The site posed a problem of mixed chemistry: across its helices and strands, oily side chains lay among acidic and basic ones, and a binder had to cover the former without stranding a charge. The target was a plasmid stabilization protein from Phyllobacteriaceae, possibly a single domain of it, and the binder was a nanobody, numbered sequentially along its chain.

Target: MLVVTPRAARDLDDIHSYIAHDDPSAANDVMRRLVKALKMIAERPAIGRQGATGARRHEWSVPGLPYLIPYRVEAERVIILRVFHTARLRPLDWS

Starting nanobody: QVQLQESGGGLVQPGGSLRLSCAASGTIALLFSVGWYRQAPGKERELVASIDSRSKTKYAESVEGRFTISRDNVKNTLYLQMNSLKPEDTAMYYCRDRVFDSWGQGTQVTVSS

Here is the predicted structure of the unmutated complex.
Amino acid sequence: MLVVTPRAARDLDDIHSYIAHDDPSAANDVMRRLVKALKMIAERPAIGRQGATGARRHEWSVPGLPYLIPYRVEAERVIILRVFHTARLRPLDWS
Amino acid sequence: QVQLQESGGGLVQPGGSLRLSCAASGTIALLFSVGWYRQAPGKERELVASIDSRSKTKYAESVEGRFTISRDNVKNTLYLQMNSLKPEDTAMYYCRDRVFDSWGQGTQVTVSS
């Protein structure tokens, strides 16, 4: 079973809203790709990098997008904790 | 994909109340930006209420103060509480996931004296 925490749901809505302000079609495409990543994690929770401790914590870097998905594996469910934008800055955008 | 199923419609007298539910299912049943729409015979489908992940809501002017949208992310269910129902609220009510552009099959609400 896949569970998306309230924090992860806010992250996803913020991502969609941010992109949709300028390009609604791109926002939908990014969201579909993120949900495909969530489906893959739910089906194969071992694909993410494991945390260093025995907390059953994993992270998946979404190929081709600047997002990282930390999640936890429990006996009957996979819990999506966050969807972060990785901090990627372009030199041309500095004031 | 997400599959959406509405329930809770029916026949009610003016001034009555109904609560509509929309259950999301599928491999991943997530509700990020969702809403209720309605279509009366011979009219275009119109937005009734929407809610986002921050619980920011929008309502059609014709229902504001009478209808309340809410969401339960544990159950992946969207709700519409409809109070003070009027004959002009008679329509087929649909839920929609705005991210995946998915619609339910609809539930009929009929307000008749």

All structures, and all gains and losses in binding, were computed rather than measured. Each trial altered the template, the best design up to that point.

## Trial 1: D52R

D52, in CDR2, had no assignable contacts because the starting nanobody could not be placed reliably. Given D52R, it was predicted to bind far better and became the template. R52 lay against target A20 and hydrogen-bonded to its backbone. Removing a negative charge near an acidic helix may also have helped.

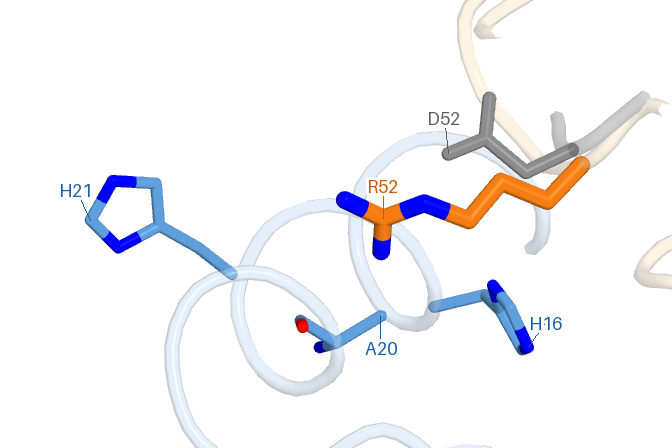
D52R near target H16, A20 and H21, the old binder overlaid on the new pose, with the old side chain gray, the new orange and target residues blue. These views use one predicted model apiece and draw its polar contacts as dashes; the discussion ignores those that don't recur across predictions.

## Trial 2: R98D

R98, in CDR3, only grazed target N28 and R32. With R98D, predicted binding improved, and the replacement was kept. D98 grazed the same residues, so contacts did not explain the gain; an acid probably suited the neighborhood of target R32 better than another positive charge.

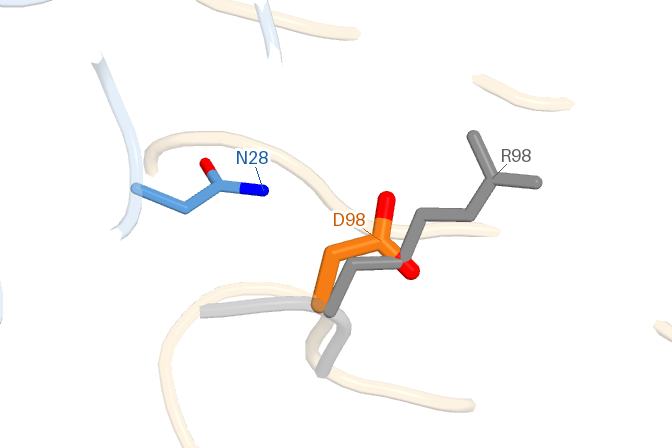
R98D beside target N28.

## Trial 3: F32V

F32, in CDR1, rested on target L12, D13, H16 and M31. Against the template, the F32V variant's modelled hold was neither firmer nor looser, and F32 stayed. Valine reached only H16, and binder V99 left target N28. The ring's broad coverage was apparently dispensable here.

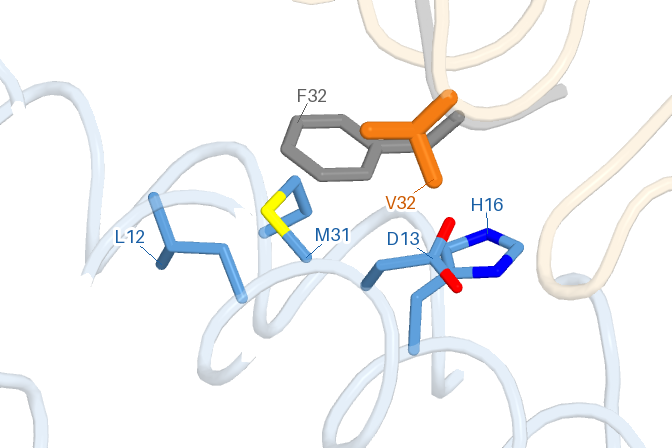
F32V with target L12, D13, H16 and M31.

## Trial 4: T27M

T27, in CDR1, brushed target L2 and K39. Given T27M, the nanobody was expected to bind far worse. Methionine settled on L2, but binder I28 lost that contact, R52 no longer packed on target A20, and framework R71 lost its salt bridge to target D13. The longer side chain may have displaced the whole binder.

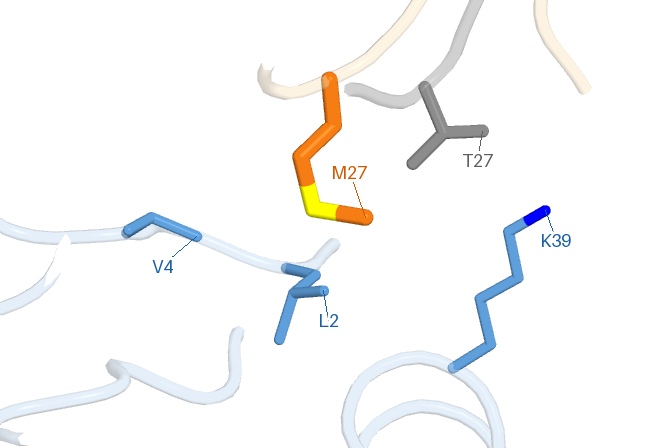
T27M near target L2, V4 and K39, the old binder overlaid on the new pose.

## Trial 5: D98G

Binder D98 still skirted target N28 and R32. When it came to D98G, computed binding got worse. Contacts were unchanged and offered no explanation, though glycine may have cost a favorable charge or loosened the loop.

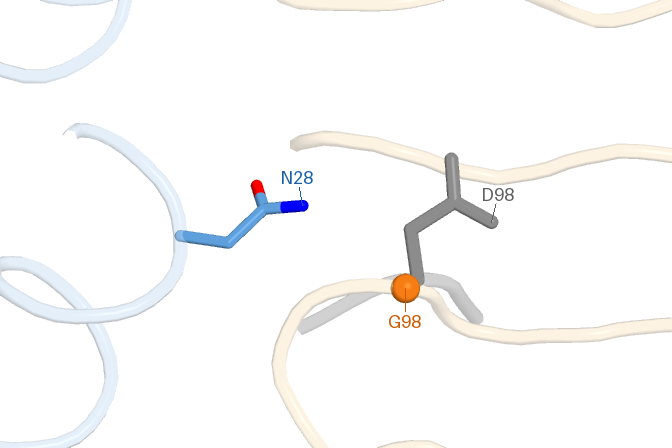
D98G beside target N28.

## Trial 6: F100Y

F100, in CDR3, leaned on target R32 and V35. The F100Y variant's predicted hold was far looser than the template's. Tyrosine kept only V35, suggesting that the added hydroxyl pushed the ring out of its seat.

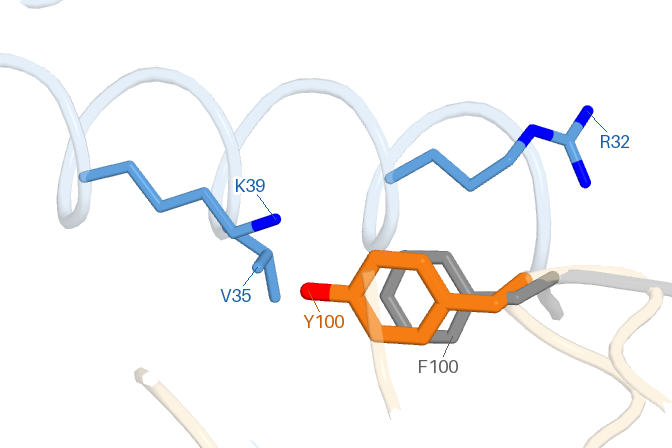
F100Y with target R32, V35 and K39.

## Trial 7: L31M and R52T

L31, in CDR1, had no stable contact, while R52 held target A20. Given L31M and R52T, the nanobody was predicted to bind far worse. Neither new residue engaged the target steadily. Binder S53 left target H16 and rearranged its bonding to S17, while D98 gained a backbone hydrogen bond to target R32. Losing A20 was a plausible cause, but neither replacement was tested alone.

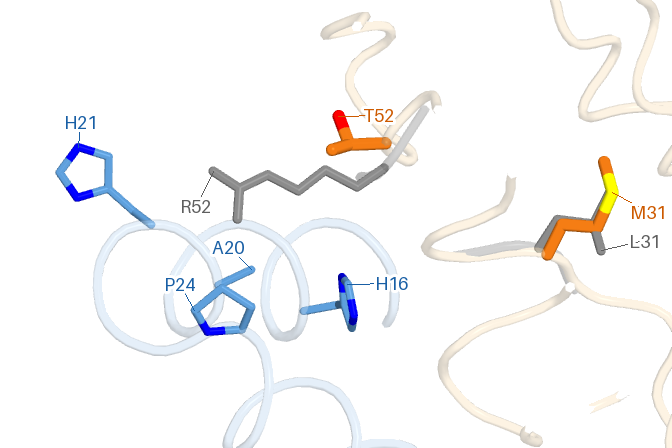
R52T and L31M, with target H16, A20, H21 and P24.

## Trial 8: L30A

L30, in CDR1, covered target A9. With L30A, modelled binding weakened. Alanine made no lasting contact, binder R71 lost target D13, and F100 slipped off target R32. Leucine's nonpolar reach probably helped steady the wider interface.

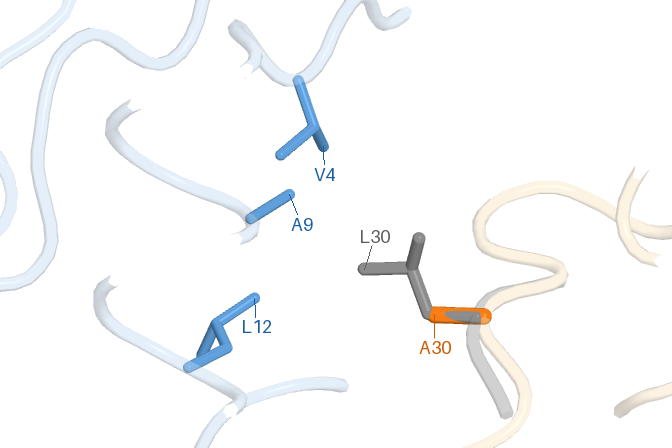
L30A near target V4, A9 and L12.

## Trial 9: S53K

S53, in CDR2, nestled against target D13, H16 and S17, hydrogen-bonding to H16 and the S17 backbone. The S53K variant's computed hold was far looser. Lysine touched only D13; binder R54 traded its backbone hydrogen bond to D13 for packing, and R71 lost its salt bridge. Despite the nearby acid, lysine was probably too long for this spot.

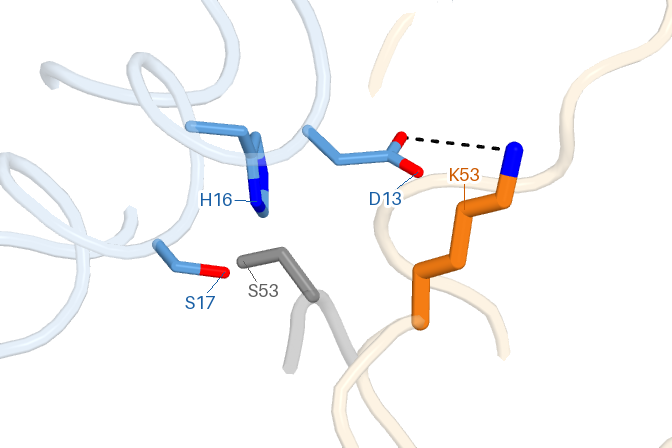
S53K with target D13, H16 and S17.

## Trial 10: R54Y

R54, in CDR2, made a salt bridge to target D14, a backbone hydrogen bond to D13 and contact with S17. Given R54Y, the nanobody was expected to bind far worse. No reliable pose emerged, plausibly because tyrosine could not supply the charge pairing.

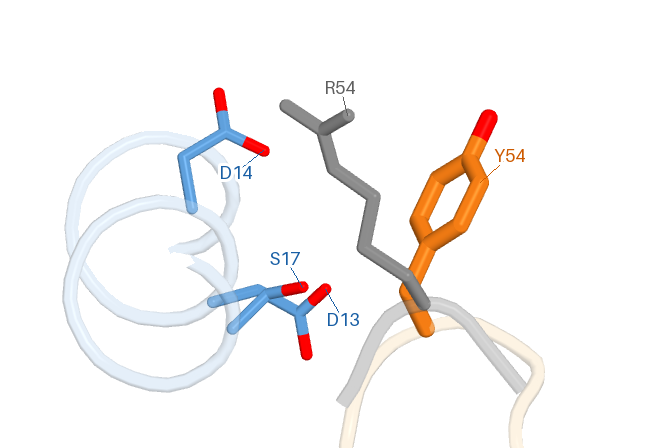
R54Y near target D13, D14 and S17, the variant overlaid on the earlier pose.

## Trial 11: R52V and D101E

R52 held target A20, and D101, in CDR3, had no consistent partner. With R52V and D101E, predicted binding improved, and this variant became the template. V52 sat on target P24, and E101 formed a salt bridge with target R32, perhaps through its longer reach. Binder T27 settled on target L2, R54 added a salt bridge to D13, and D98 gained a backbone hydrogen bond to R32, although S53 gave up contacts with D13 and H16. Credit could not be divided between the replacements.

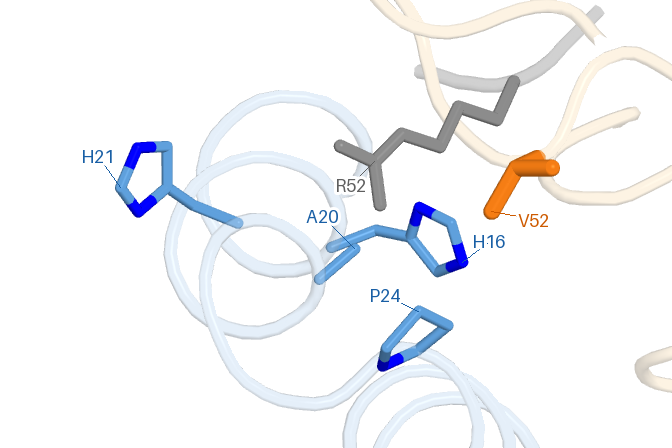
R52V with target H16, A20, H21 and P24.

## Trial 12: R54Y

Binder R54 now paired with both target D13 and D14 and lay against S17. Judged against the new template, the R54Y variant's modelled hold was far looser. Again it had no dependable pose, consistent with these acids needing a positive partner.

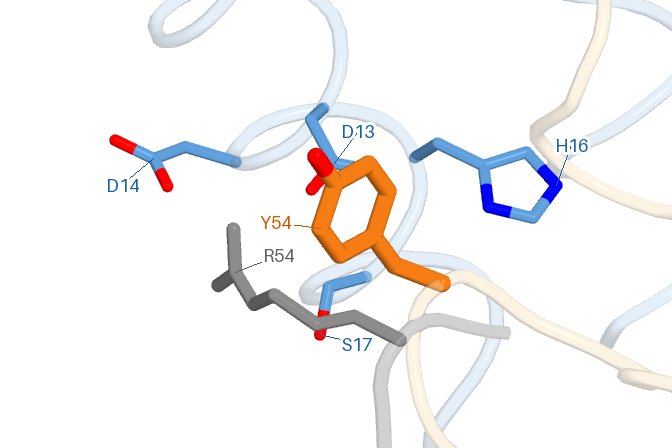
R54Y near target D13, D14, H16 and S17, the variant overlaid on the earlier pose.

## Trial 13: R54N and E101Y

Binder R54 paired with target D13 and D14, and E101 with target R32. Given R54N and E101Y, the nanobody was predicted to bind far worse and could not be placed reliably. Neutralizing both positions probably removed important attraction, though their separate costs were unknown.

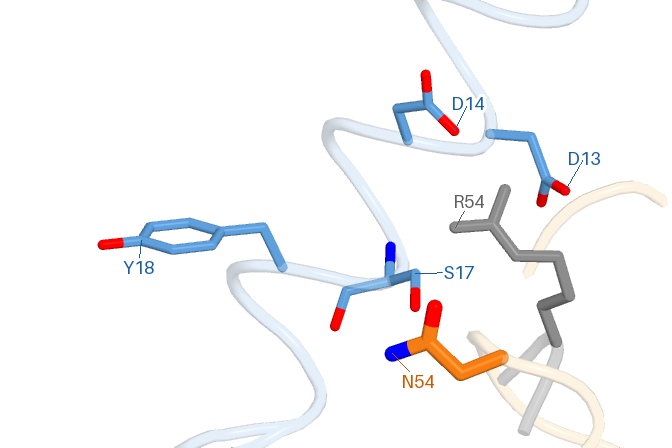
R54N near target D13, D14, S17 and Y18, the variant overlaid on the earlier pose.

## Trial 14: V52T and F100T

Binder V52 sat on target P24, and F100 on target V35. When it came to V52T and F100T, computed binding fell steeply. Neither threonine kept a steady contact, and binder R71 lost target D13. Small polar side chains seemed poor cover for these nonpolar spots, though either replacement could have dominated.

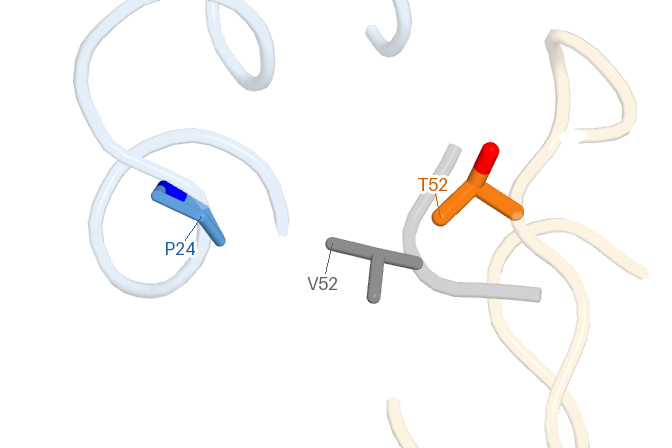
V52T beside target P24.

## Trial 15: L30E and F32L

Binder L30 covered target A9, and F32 spanned target L12, D13, H16 and M31. With L30E and F32L, the predicted hold was far looser. Glutamate scarcely reached A9, and the new leucine lost only target L12. Since valine had been tolerated at 32, suspicion fell on the acid at 30, although the pair was not separated.

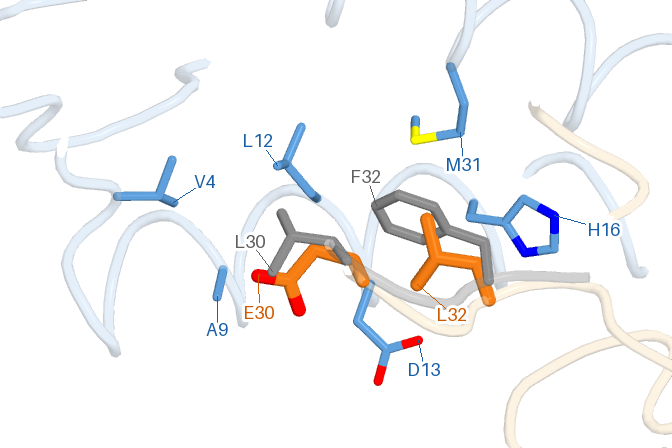
F32L and L30E with target V4, A9, L12, D13, H16 and M31.

## Trial 16: I28R and E101D

I28, in CDR1, nestled among target L2, V35, L38 and K39, while E101 paired with target R32. Given I28R and E101D, the nanobody was expected to bind worse. Arginine shifted to target V4, and aspartate found no stable partner. Leaving the oily patch, shortening the acid, or both could have accounted for the loss.

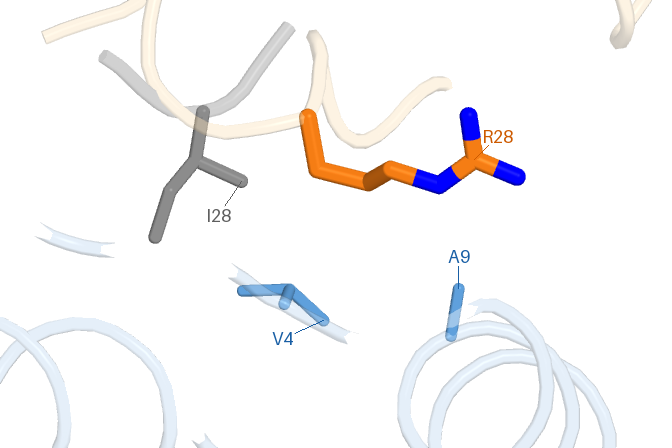
I28R near target V4 and A9, the old binder overlaid on the new pose.

## Trial 17: V52L and F100D

Binder V52 and F100 rested on target P24 and V35, respectively. With V52L and F100D, modelled binding got worse. Leucine only skimmed target H16 and A20, while aspartate formed a salt bridge with K39. Binder K56 gained hydrogen bonds to the target backbone at A20 and H21, I28 moved from L2 and L38 toward V4, and R71 lost D13. The new polar contacts apparently did not repay what the two replacements together had disrupted.

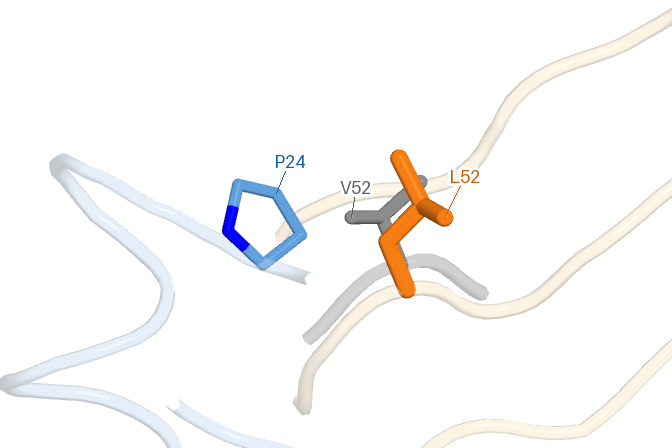
V52L beside target P24.

## What the target wanted

The best design came from trial 11 and carried D52V, R98D and D101E. It had a confidently modelled interface and was predicted to bind far better than the starting nanobody.

Final nanobody: QVQLQESGGGLVQPGGSLRLSCAASGTIALLFSVGWYRQAPGKERELVASIVSRSKTKYAESVEGRFTISRDNVKNTLYLQMNSLKPEDTAMYYCRDDVFESWGQGTQVTVSS

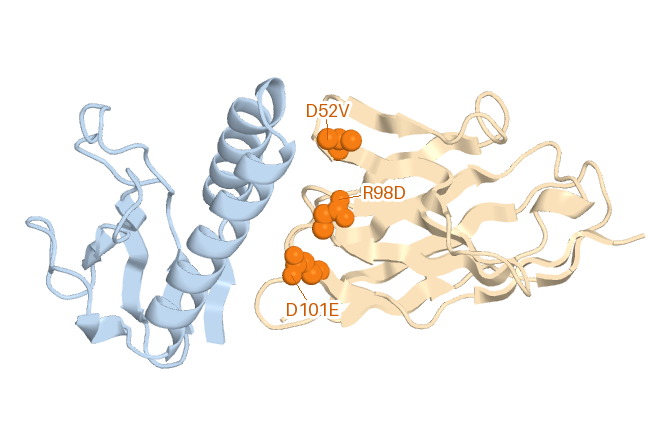
The final complex, with the target pale blue, the binder pale orange and side chains differing from the start as orange spheres.

The predictions favored complementary charges: binder R54 facing target D13 and D14, framework R71 facing D13, and acids at 98 and 101 near target R32, with glutamate at 101 reaching a salt bridge.

They also favored nonpolar cover: binder I28 on the patch around target L2, V35 and L38, L30 on A9, V52 on P24, V99 against N28, M31 and R32, and F100 on V35. Binder position 32, over target H16, accepted phenylalanine or valine, and arginine had also served at 52.

The predictions argued against longer side chains in place of binder T27 and S53, trimming L30, glycine at 98, tyrosine at 100 and, most consistently, losing the arginine at 54. Polar or charged replacements at 28, 30 and 100, and threonine at 52, also looked unfavorable, though that evidence came mostly from paired replacements.